# Substitutions in a nanobody against a bacterial four-helix bundle protein

Target, a bacterial four-helix bundle protein: MNFEHLDVWKRSVKLSCEIYKSTANLKDYGFRDQLTRSALSVPSNIAEGVCRESFKEKSRFIDIARASLGEARTQIYIGDEIGYLPKGISQVWVLETKELAAMLTSLKNRFDSA

Starting nanobody, numbered sequentially along its chain: EVQLVESGGGLVQPGRSLTLSCAASGFTVSNYVNGWYRQAPGKQRELVAAILGDRTAYADSVKGRFTISRDNAKNSIYLQMNSLRPEDTALYYCAIELPGGVGPGSRGPVYYWGQGTQVTVSS

Modelled complex:
């Protein structure tokens, strides 16, 4: 399975790039670094999972990617609340993290059933 | 100078449709998050819909009824409002959202707003 062709990988890469670009000027470096790290972990763990041979290991890394989405979504909610992030972009990103999480759940179930 | 000019509001009966338009100048709308907000009397301004690239988000109260879109050639943003209800009555604003602030004590995001266009849904 070539992870570059997975929609969930492509969309998580795009989300990570958007978060980097949108937070580049944020001077709260601790918050910026946490959010960008969480977002970057999503496509990284998807790719690593797909590259593993055993379905057990594939599923484990997909689960880690899914957890990273929860982490990123939490940080987006906080960024919105404290005024670091615009309302519109926050809602777009929150929805994307939920959709990506659902896609990863489906992918994990396929690996678990293999 | 950034200018956003909304149009298309009016008085309509429940169940009818309206299309709101927002013409932007001084900005290329495709580079930023674009949004429609609304403010009903006595309430806070709320996000109705947002678009970034090919992705959209909607308030729960308008999902399935409203559609945000963008025409990059016309540098314009639209809100198609179907199945209008009395609770949709509000002043509707177009917005462009810029990323968060810089420097110590971060200033937060910058919004550019239009003047608003009134939508009244009443029989």
């Amino acid at each position: 399975m070539n992870f570059e062709h997975l929609d969930v990988w492509k969309r998580s890469v795009k989300l990570s790039c958007e978060i980097y670009k949108s937070t580049a000027n944020l001077k709260d470096y601790g918050f910026r670094d946490q959010l960008t790290r969480s977002a970057l972990s999503v496509p990284s763990n998807i790719a690593e999972g797909v590259c593993r041979e055993s379905f057990k290991e594939k599923s484990r890394f997909i689960d880690i990617a899914r957890a990273s989405l929860g982490e990123a979504r939490t940080q987006i909610y906080i960024g919105d609340e404290i005024g670091y992030l615009p309302k519109g972009i926050s809602q777009v990103w929150v929805l994307e993290t939920k959709e990506l999480a659902a896609m990863l759940t489906s992918l994990k179930n396929r690996f678990d059933s293999a | 100078e950034v200018q956003l000019v909304e149009s298309g509001g009016g008085l309509v009966q429940p169940g009818r449709s309206l299309t709101l338009s927002c013409a932007a100048s001084g900005f290329t709308v495709s580079n930023y998050v674009n949004g429609w907000y609304r403010q009903a009397p006595g309430k806070q301004r709320e996000l109705v819909a947002a678009i970034l690239g090919d992705r959209t988000a909607y308030a729960d109260s308008v999902k399935g009824r409203f559609t945000i879109s963008r025409d990059n050639a016309k540098n314009s943003i639209y809100l198609q409002m179907n199945s209008l209800r009395p609770e949709d009555t509000a002043l509707y604003y177009c917005a462009i959202e810029l990323p968060g602030g810089v420097g110590p004590g971060s200033r937060g995001p910058v919004y550019y707003w239009g003047q608003g266009t009134q939508v009244t849904v009443s029989s």

All structures and binding effects here are computed predictions, not experimental measurements.

## Round 1

Problem: In the binder's CDR3, G100 only grazes target S22, N25 and Y84. Will the target be bound less tightly after G100D?

Solution: No, about equally tightly, by prediction. D100 rests against target L26, while binder L52 shifts from target I89 to V92 and binder Y58 loses its backbone hydrogen bond to target Q91. These changes may offset each other. The starting design remains the parent, the best design so far.

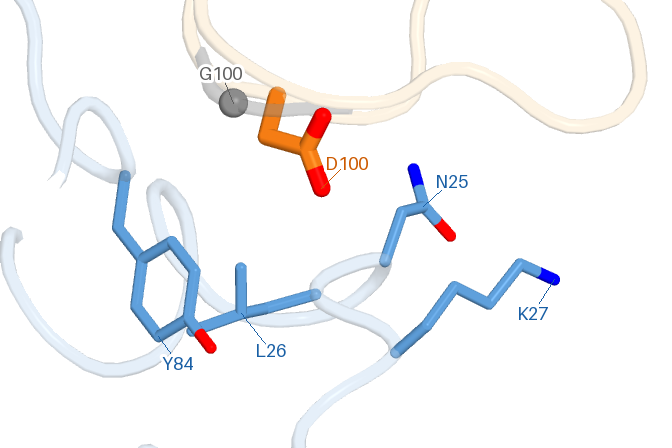
G100D near target N25, L26, K27 and Y84, with the old residue gray, the new one orange and the target blue. Each close-up shows one of several predicted models, with close polar atoms joined by dashes; a bond that most other predictions lack is treated as absent in the text.

## Round 2

Problem: CDR3 residue E97 lies against target P86 and G88 and hydrogen-bonds to the backbone of G88 and I89. Binder Y111 meets target P86 and bonds to the K87 backbone. With E97Y and Y111D, would the complex be more or less stable?

Solution: Far less stable in the model, so the parent stays. No reliable binding arrangement emerges. Losing those hydrogen bonds is a plausible cause, though the two effects cannot be separated here.

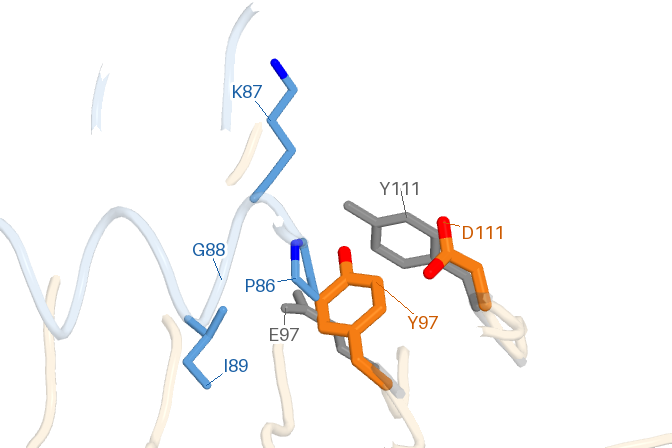
E97Y and Y111D overlaid on the parent's pose beside target P86 through I89.

## Round 3

Problem: V33, in CDR1, sits against target G88 and I89. How does V33G look for binding?

Solution: Promising: predicted binding improves, and this variant becomes the parent. G33 hardly reaches target I89, but binder L52 gains contact with target W93 and binder P109 with target Y84, while the bond from binder Y58 to target Q91 disappears. Neighboring residues may settle better, although the contacts give no clear cause.

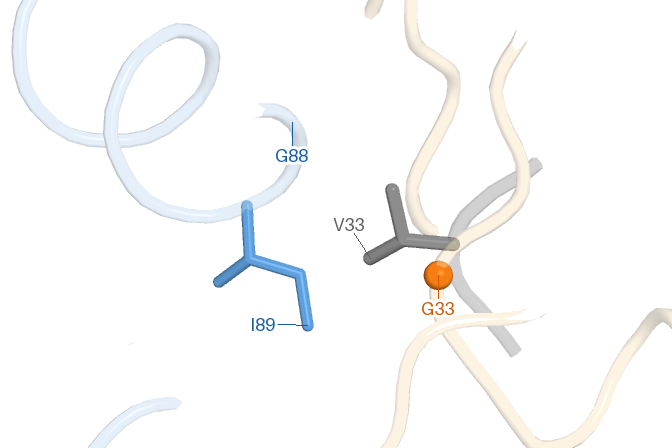
V33G beside target G88 and I89.

## Round 4

Problem: L52, in CDR2, contacts target E18, I89 and W93, and G101, in CDR3, brushes target N25. Do L52P and G101K together do anything to binding?

Solution: Yes, they greatly weaken predicted binding, and neither is kept. The binder cannot be placed with confidence. Proline may distort CDR2 and remove leucine's hydrophobic packing, but the lysine could also contribute.

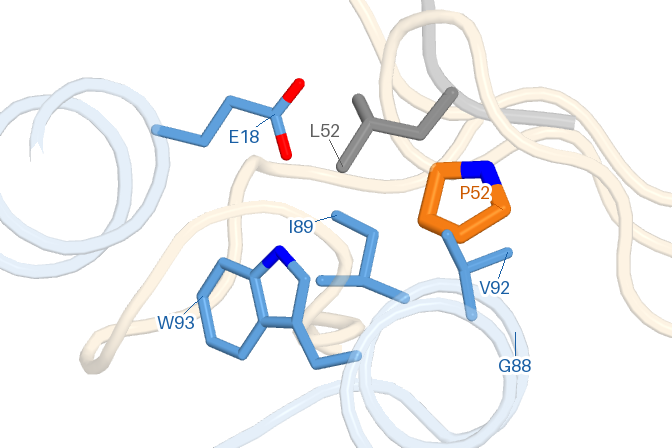
L52P overlaid on the parent's pose near target E18, I89, V92 and W93.

## Round 5

Problem: D54, in CDR2, forms a salt bridge with target K14, while binder E97 holds the target backbone at G88 and I89. If we introduce D54E and E97L, should we expect improvement?

Solution: No, expect a steep decline, so the parent stands. The pose is uncertain. D54E preserves the charge, whereas leucine's side chain cannot hydrogen-bond, making E97L the likelier, though unproven, cause.

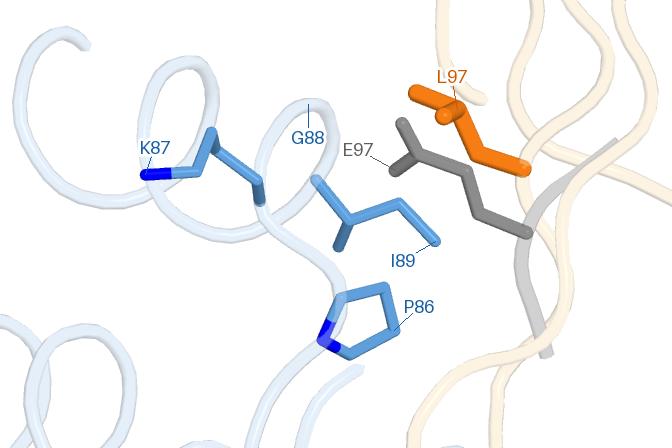
E97L beside target P86 through I89.

## Round 6

Problem: Binder L52 lies against target E18, I89 and W93, and G108, in CDR3, skims target G83 and Y84. Will the target be bound less tightly after L52G and G108A?

Solution: Yes, less tightly in the model, and both are dropped. G52 scarcely meets target I89 and V92, and A108 only grazes target G83. Uncovering the hydrophobic patch beneath leucine probably matters, though neither substitution is tested alone.

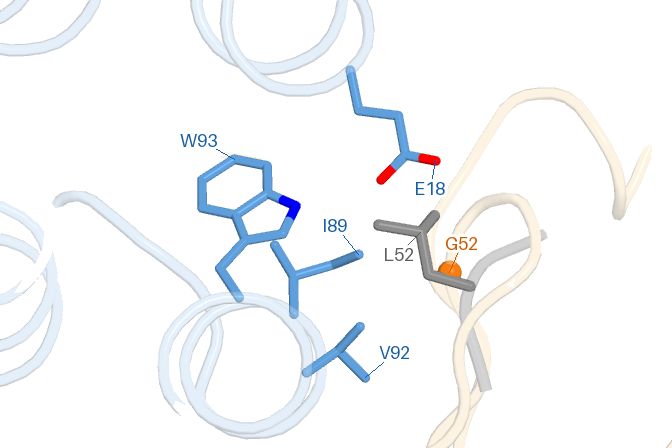
L52G near target E18, I89, V92 and W93.

## Round 7

Problem: Binder E97 accepts hydrogen bonds from the backbone of target G88 and I89. With E97K alone, would the complex be more or less stable?

Solution: Much less stable, by prediction, so E97 stays. No dependable pose results. Backbone NH groups near the start of a helix suit a negative carboxylate, and a positive lysine, unable to accept their bonds, is probably a poor partner.

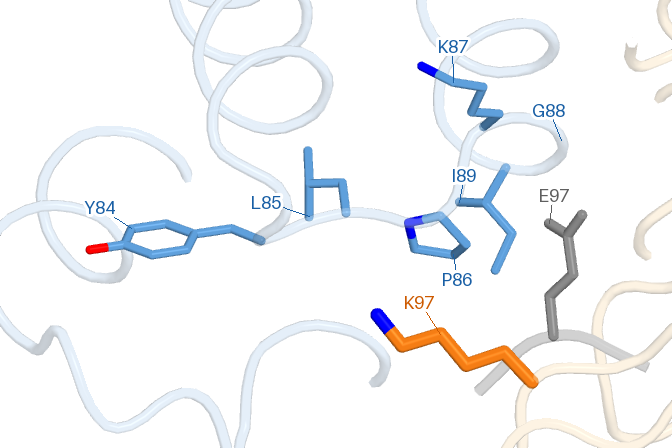
E97K overlaid on the parent's pose beside target Y84 through I89.

## Round 8

Problem: Binder E97 bonds to target G88 and I89, while binder G100 lightly touches target S22, N25, L26 and Y84. How do E97H and G100A look for binding?

Solution: Poor: predicted binding deteriorates sharply, and the parent is retained. H97 rests on target P86 and I89 without the hydrogen bonds, and A100 brushes target S22 and N25. Packing at 97 seems insufficient, although G100A may share the cost.

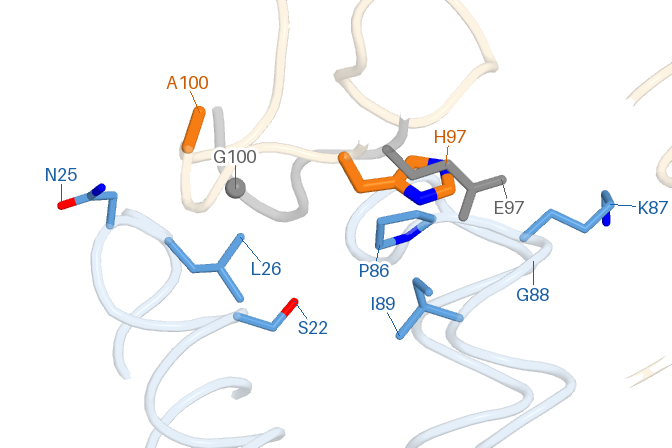
E97H and G100A with target S22, N25, L26 and P86 through I89.

## Round 9

Problem: In CDR3, P99 contacts target S22, and Y111 meets target P86 and bonds to the K87 backbone. Do P99Y and Y111F do anything to binding?

Solution: Yes, they weaken it in the model and are set aside. Y99 reaches target K21, S22 and I89, and binder G100 gains a backbone bond with S22. F111 keeps target P86 but lacks the hydroxyl for bonding to K87. That loss, or the bulk at 99, may outweigh the added contacts.

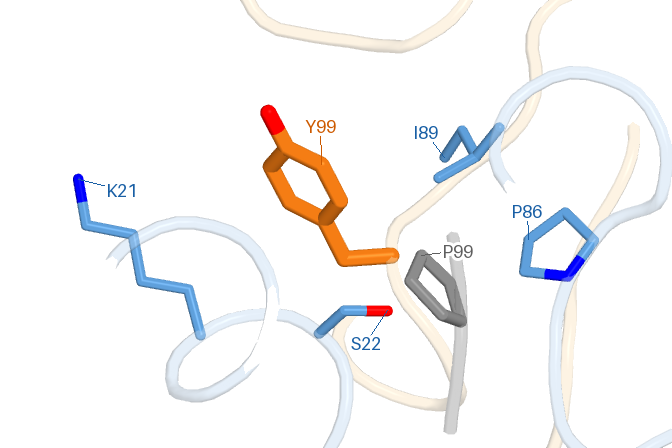
P99Y among target K21, S22, P86 and I89.

## Round 10

Problem: Binder G33 hardly touches target I89. If we introduce G33T, should we expect improvement?

Solution: No, expect no meaningful change, so glycine stays. T33 sits against target G88 and I89, perhaps compensating as binder L52 loses target W93 and binder R55 loses its packing and salt bridge with target E96. Threonine is about as large as valine, so size alone cannot explain round 3.

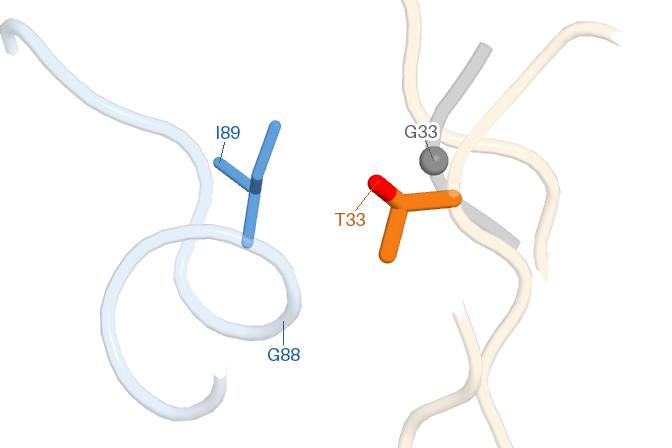
G33T beside target G88 and I89.

## Round 11

Problem: R107, in CDR3, skims target L26 and Y84. Will the target be bound less tightly after R107L?

Solution: No, predicted binding is about as tight, and the parent is unchanged. L107 leans on target K27. Tolerance of both charged and hydrophobic side chains suggests a peripheral position.

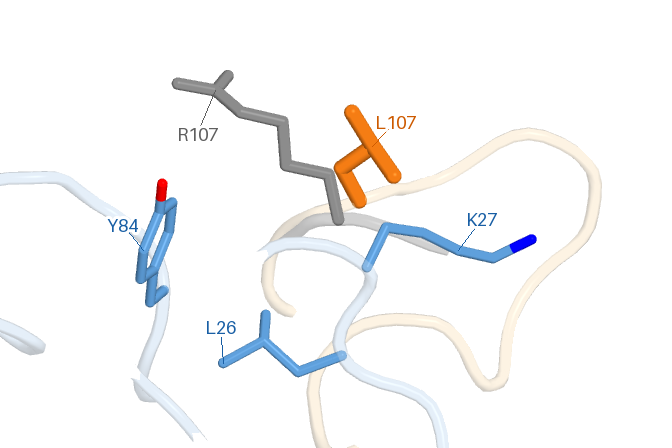
R107L near target L26, K27 and Y84.

## Round 12

Problem: Binder G33 makes only glancing contact with target I89. With G33Y, would the complex be more or less stable?

Solution: Less stable in the model, so G33 remains. Y33 hydrogen-bonds to target S22 and presses against S22 and I89. However, binder L52 loses target I89 and W93, and binder P109 loses target Y84. The large ring probably displaces useful packing.

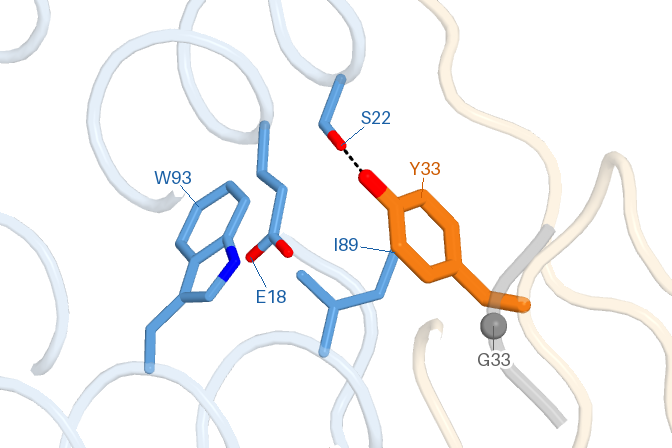
G33Y among target E18, S22, I89 and W93.

## Round 13

Problem: P109, in CDR3, lies along the target loop from G83 to P86. How does P109A look for binding?

Solution: Promising: computed binding improves, giving a new parent. A109 keeps contact with target L85 and P86 and adds a backbone-to-backbone hydrogen bond with G83. Alanine has the backbone NH that proline lacks, which likely lets the two loops pair.

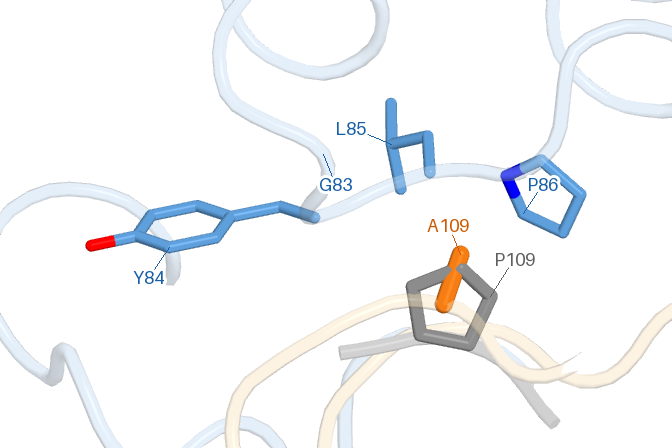
P109A along target G83 through P86.

## Round 14

Problem: S106, in CDR3, just brushes target K27. Does S106G do anything to binding at all?

Solution: Not really: it is predicted to be neutral and is not carried forward. G106 brushes the same residue, suggesting that serine's hydroxyl contributes little.

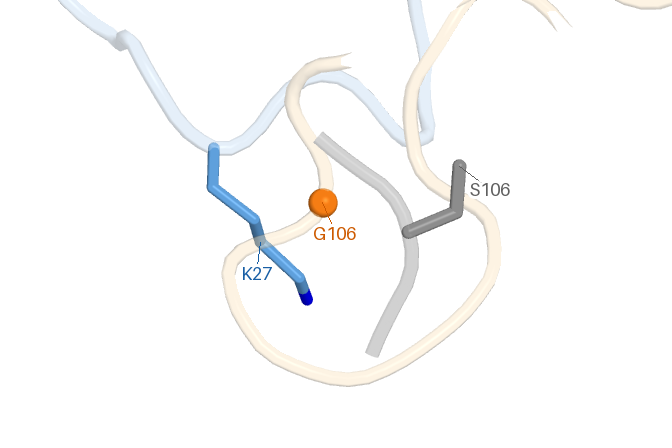
S106G near target K27.

## Round 15

Problem: Binder L52 covers target I89 and W93, and binder Y111 engages target P86 and the K87 backbone. If we introduce L52D and Y111L, should we expect improvement?

Solution: No, expect a large decline, leaving the parent in place. There is no trustworthy pose to inspect. Aspartate would bring charge to a hydrophobic patch, and leucine cannot supply tyrosine's hydrogen bond, so either or both may be responsible.

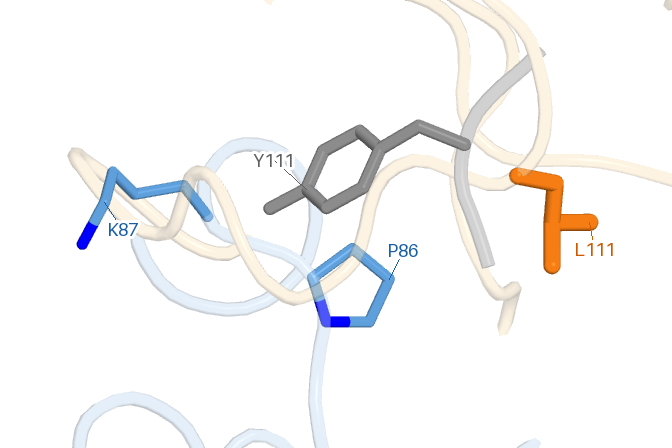
Y111L overlaid on the parent's pose beside target P86 and K87.

## Round 16

Problem: T56, in CDR2, grazes target V92 and L95, while binder P99 rests on target S22. Will the target be bound less tightly after T56R and P99V?

Solution: No, more tightly by prediction, and both enter the parent. R56 still only grazes the same residues, whereas V99 contacts target L26 as well as S22. This hydrophobic contact could explain the gain, but neither substitution can be credited alone.

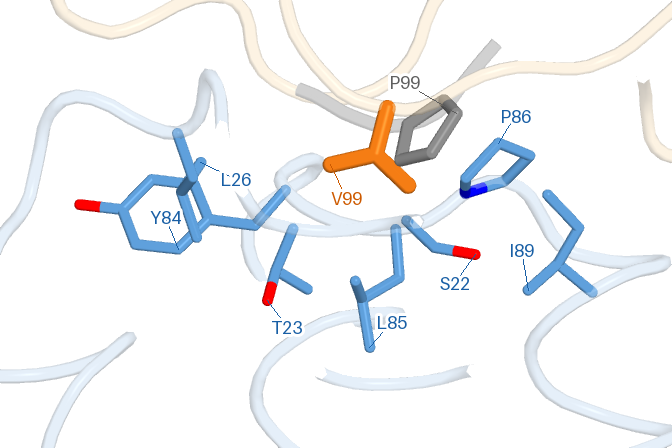
P99V with nearby target residues, including S22, L26, Y84 and I89.

## Round 17

Problem: Binder A109 now makes backbone hydrogen bonds with target G83 and Y84 and lies against L85 and P86. With A109P, would the complex be more or less stable?

Solution: Less stable in the model, so alanine stays. P109 touches target G83, L85 and P86 but makes neither bond. Binder G100 gains a backbone bond with target Y84, while binder R55 and V99 lose packing against target K14 and L26, respectively. As in round 13, backbone pairing at 109 appears valuable.

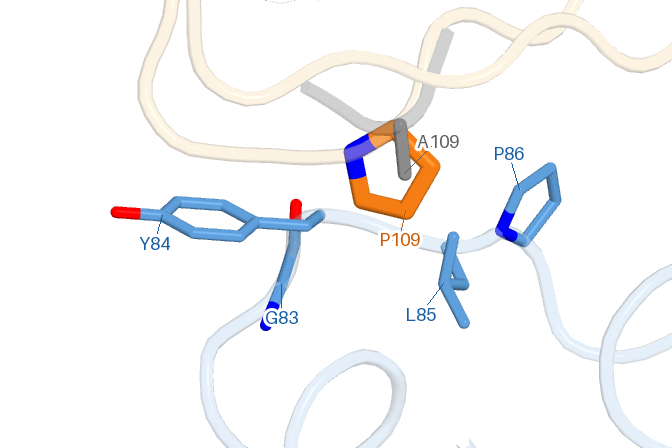
A109P along target G83 through P86.

## Round 18

Problem: Binder Y111 sits against target P86 and hydrogen-bonds to the K87 backbone. How does Y111D alone look for binding?

Solution: Poor: predicted binding deteriorates, and tyrosine is kept. D111 scarcely reaches target P86 and loses the bond. Aspartate is probably too short to replace either the ring or its hydroxyl.

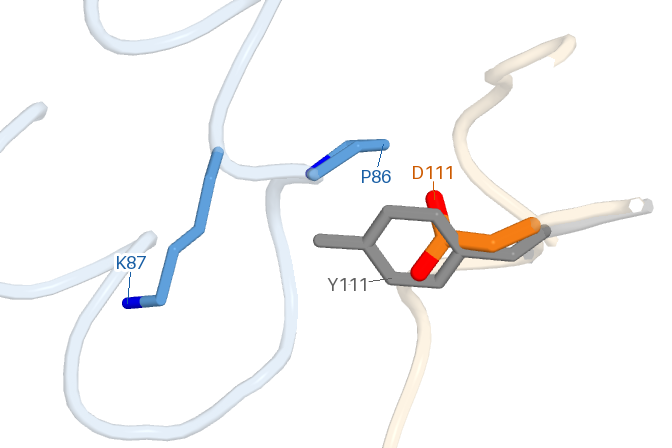
Y111D beside target P86 and K87.

## Round 19

Problem: A50, in CDR2, fits against target G88. Does A50D do anything to binding?

Solution: Yes, it weakens predicted binding severely and is not kept. The binder adopts a different pose, with D50 forming a salt bridge to target R110. The close fit at target G88 probably cannot accommodate a larger, charged group.

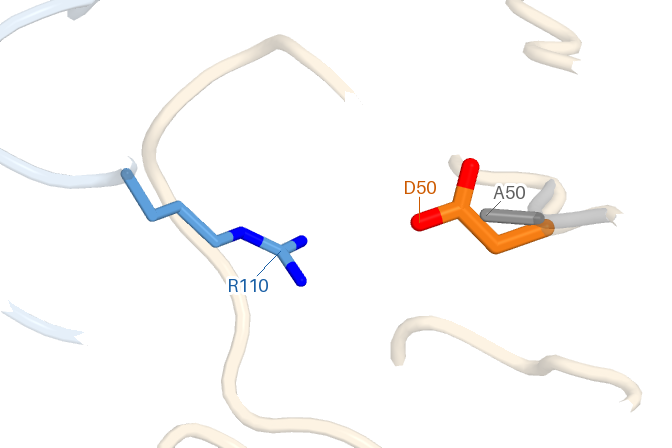
A50D near target R110, with the parent overlaid on the variant's pose.

## What this target wants from a binder

The best design carries V33G, T56R, P99V and P109A. It is predicted to bind far better than the start, with a confidently modelled interface.

Its sequence: EVQLVESGGGLVQPGRSLTLSCAASGFTVSNYGNGWYRQAPGKQRELVAAILGDRRAYADSVKGRFTISRDNAKNSIYLQMNSLRPEDTALYYCAIELVGGVGPGSRGAVYYWGQGTQVTVSS

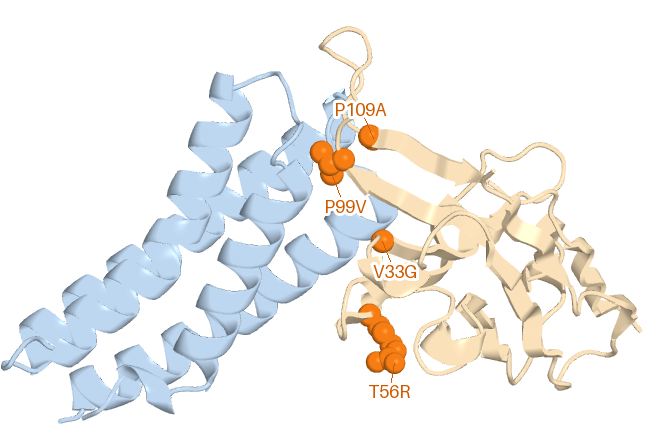
The final complex, with the target pale blue, the binder pale orange and side chains that differ from the start as orange spheres.

The predictions favor a binder that grips target G83 through I89, where a loop enters a helix, largely by its backbone. Glutamate at binder 97 bonds to target G88 and I89, and every variant replacing it fares far worse. Tyrosine at 111 covers target P86 and bonds to K87, while alanine at 109 permits pairing with target G83 and Y84.

Around this center, they favor a small residue at binder 50, leucine at 52 against target I89, V92 and W93, and glycine or threonine at 33. Valine at 99 is favored in combination with arginine at 56. The final model also shows salt bridges from binder D54 to target K14 and from binder R55 to target E18 and E96, plus framework contacts from Y37 and L47 around target G88, although none is tested in isolation.

The predictions argue against replacing binder E97, shortening L52 or Y111, or placing aspartate at 50, tyrosine at 33 or proline at 109. The single substitutions tried at binder 100, 106 and 107 make little difference.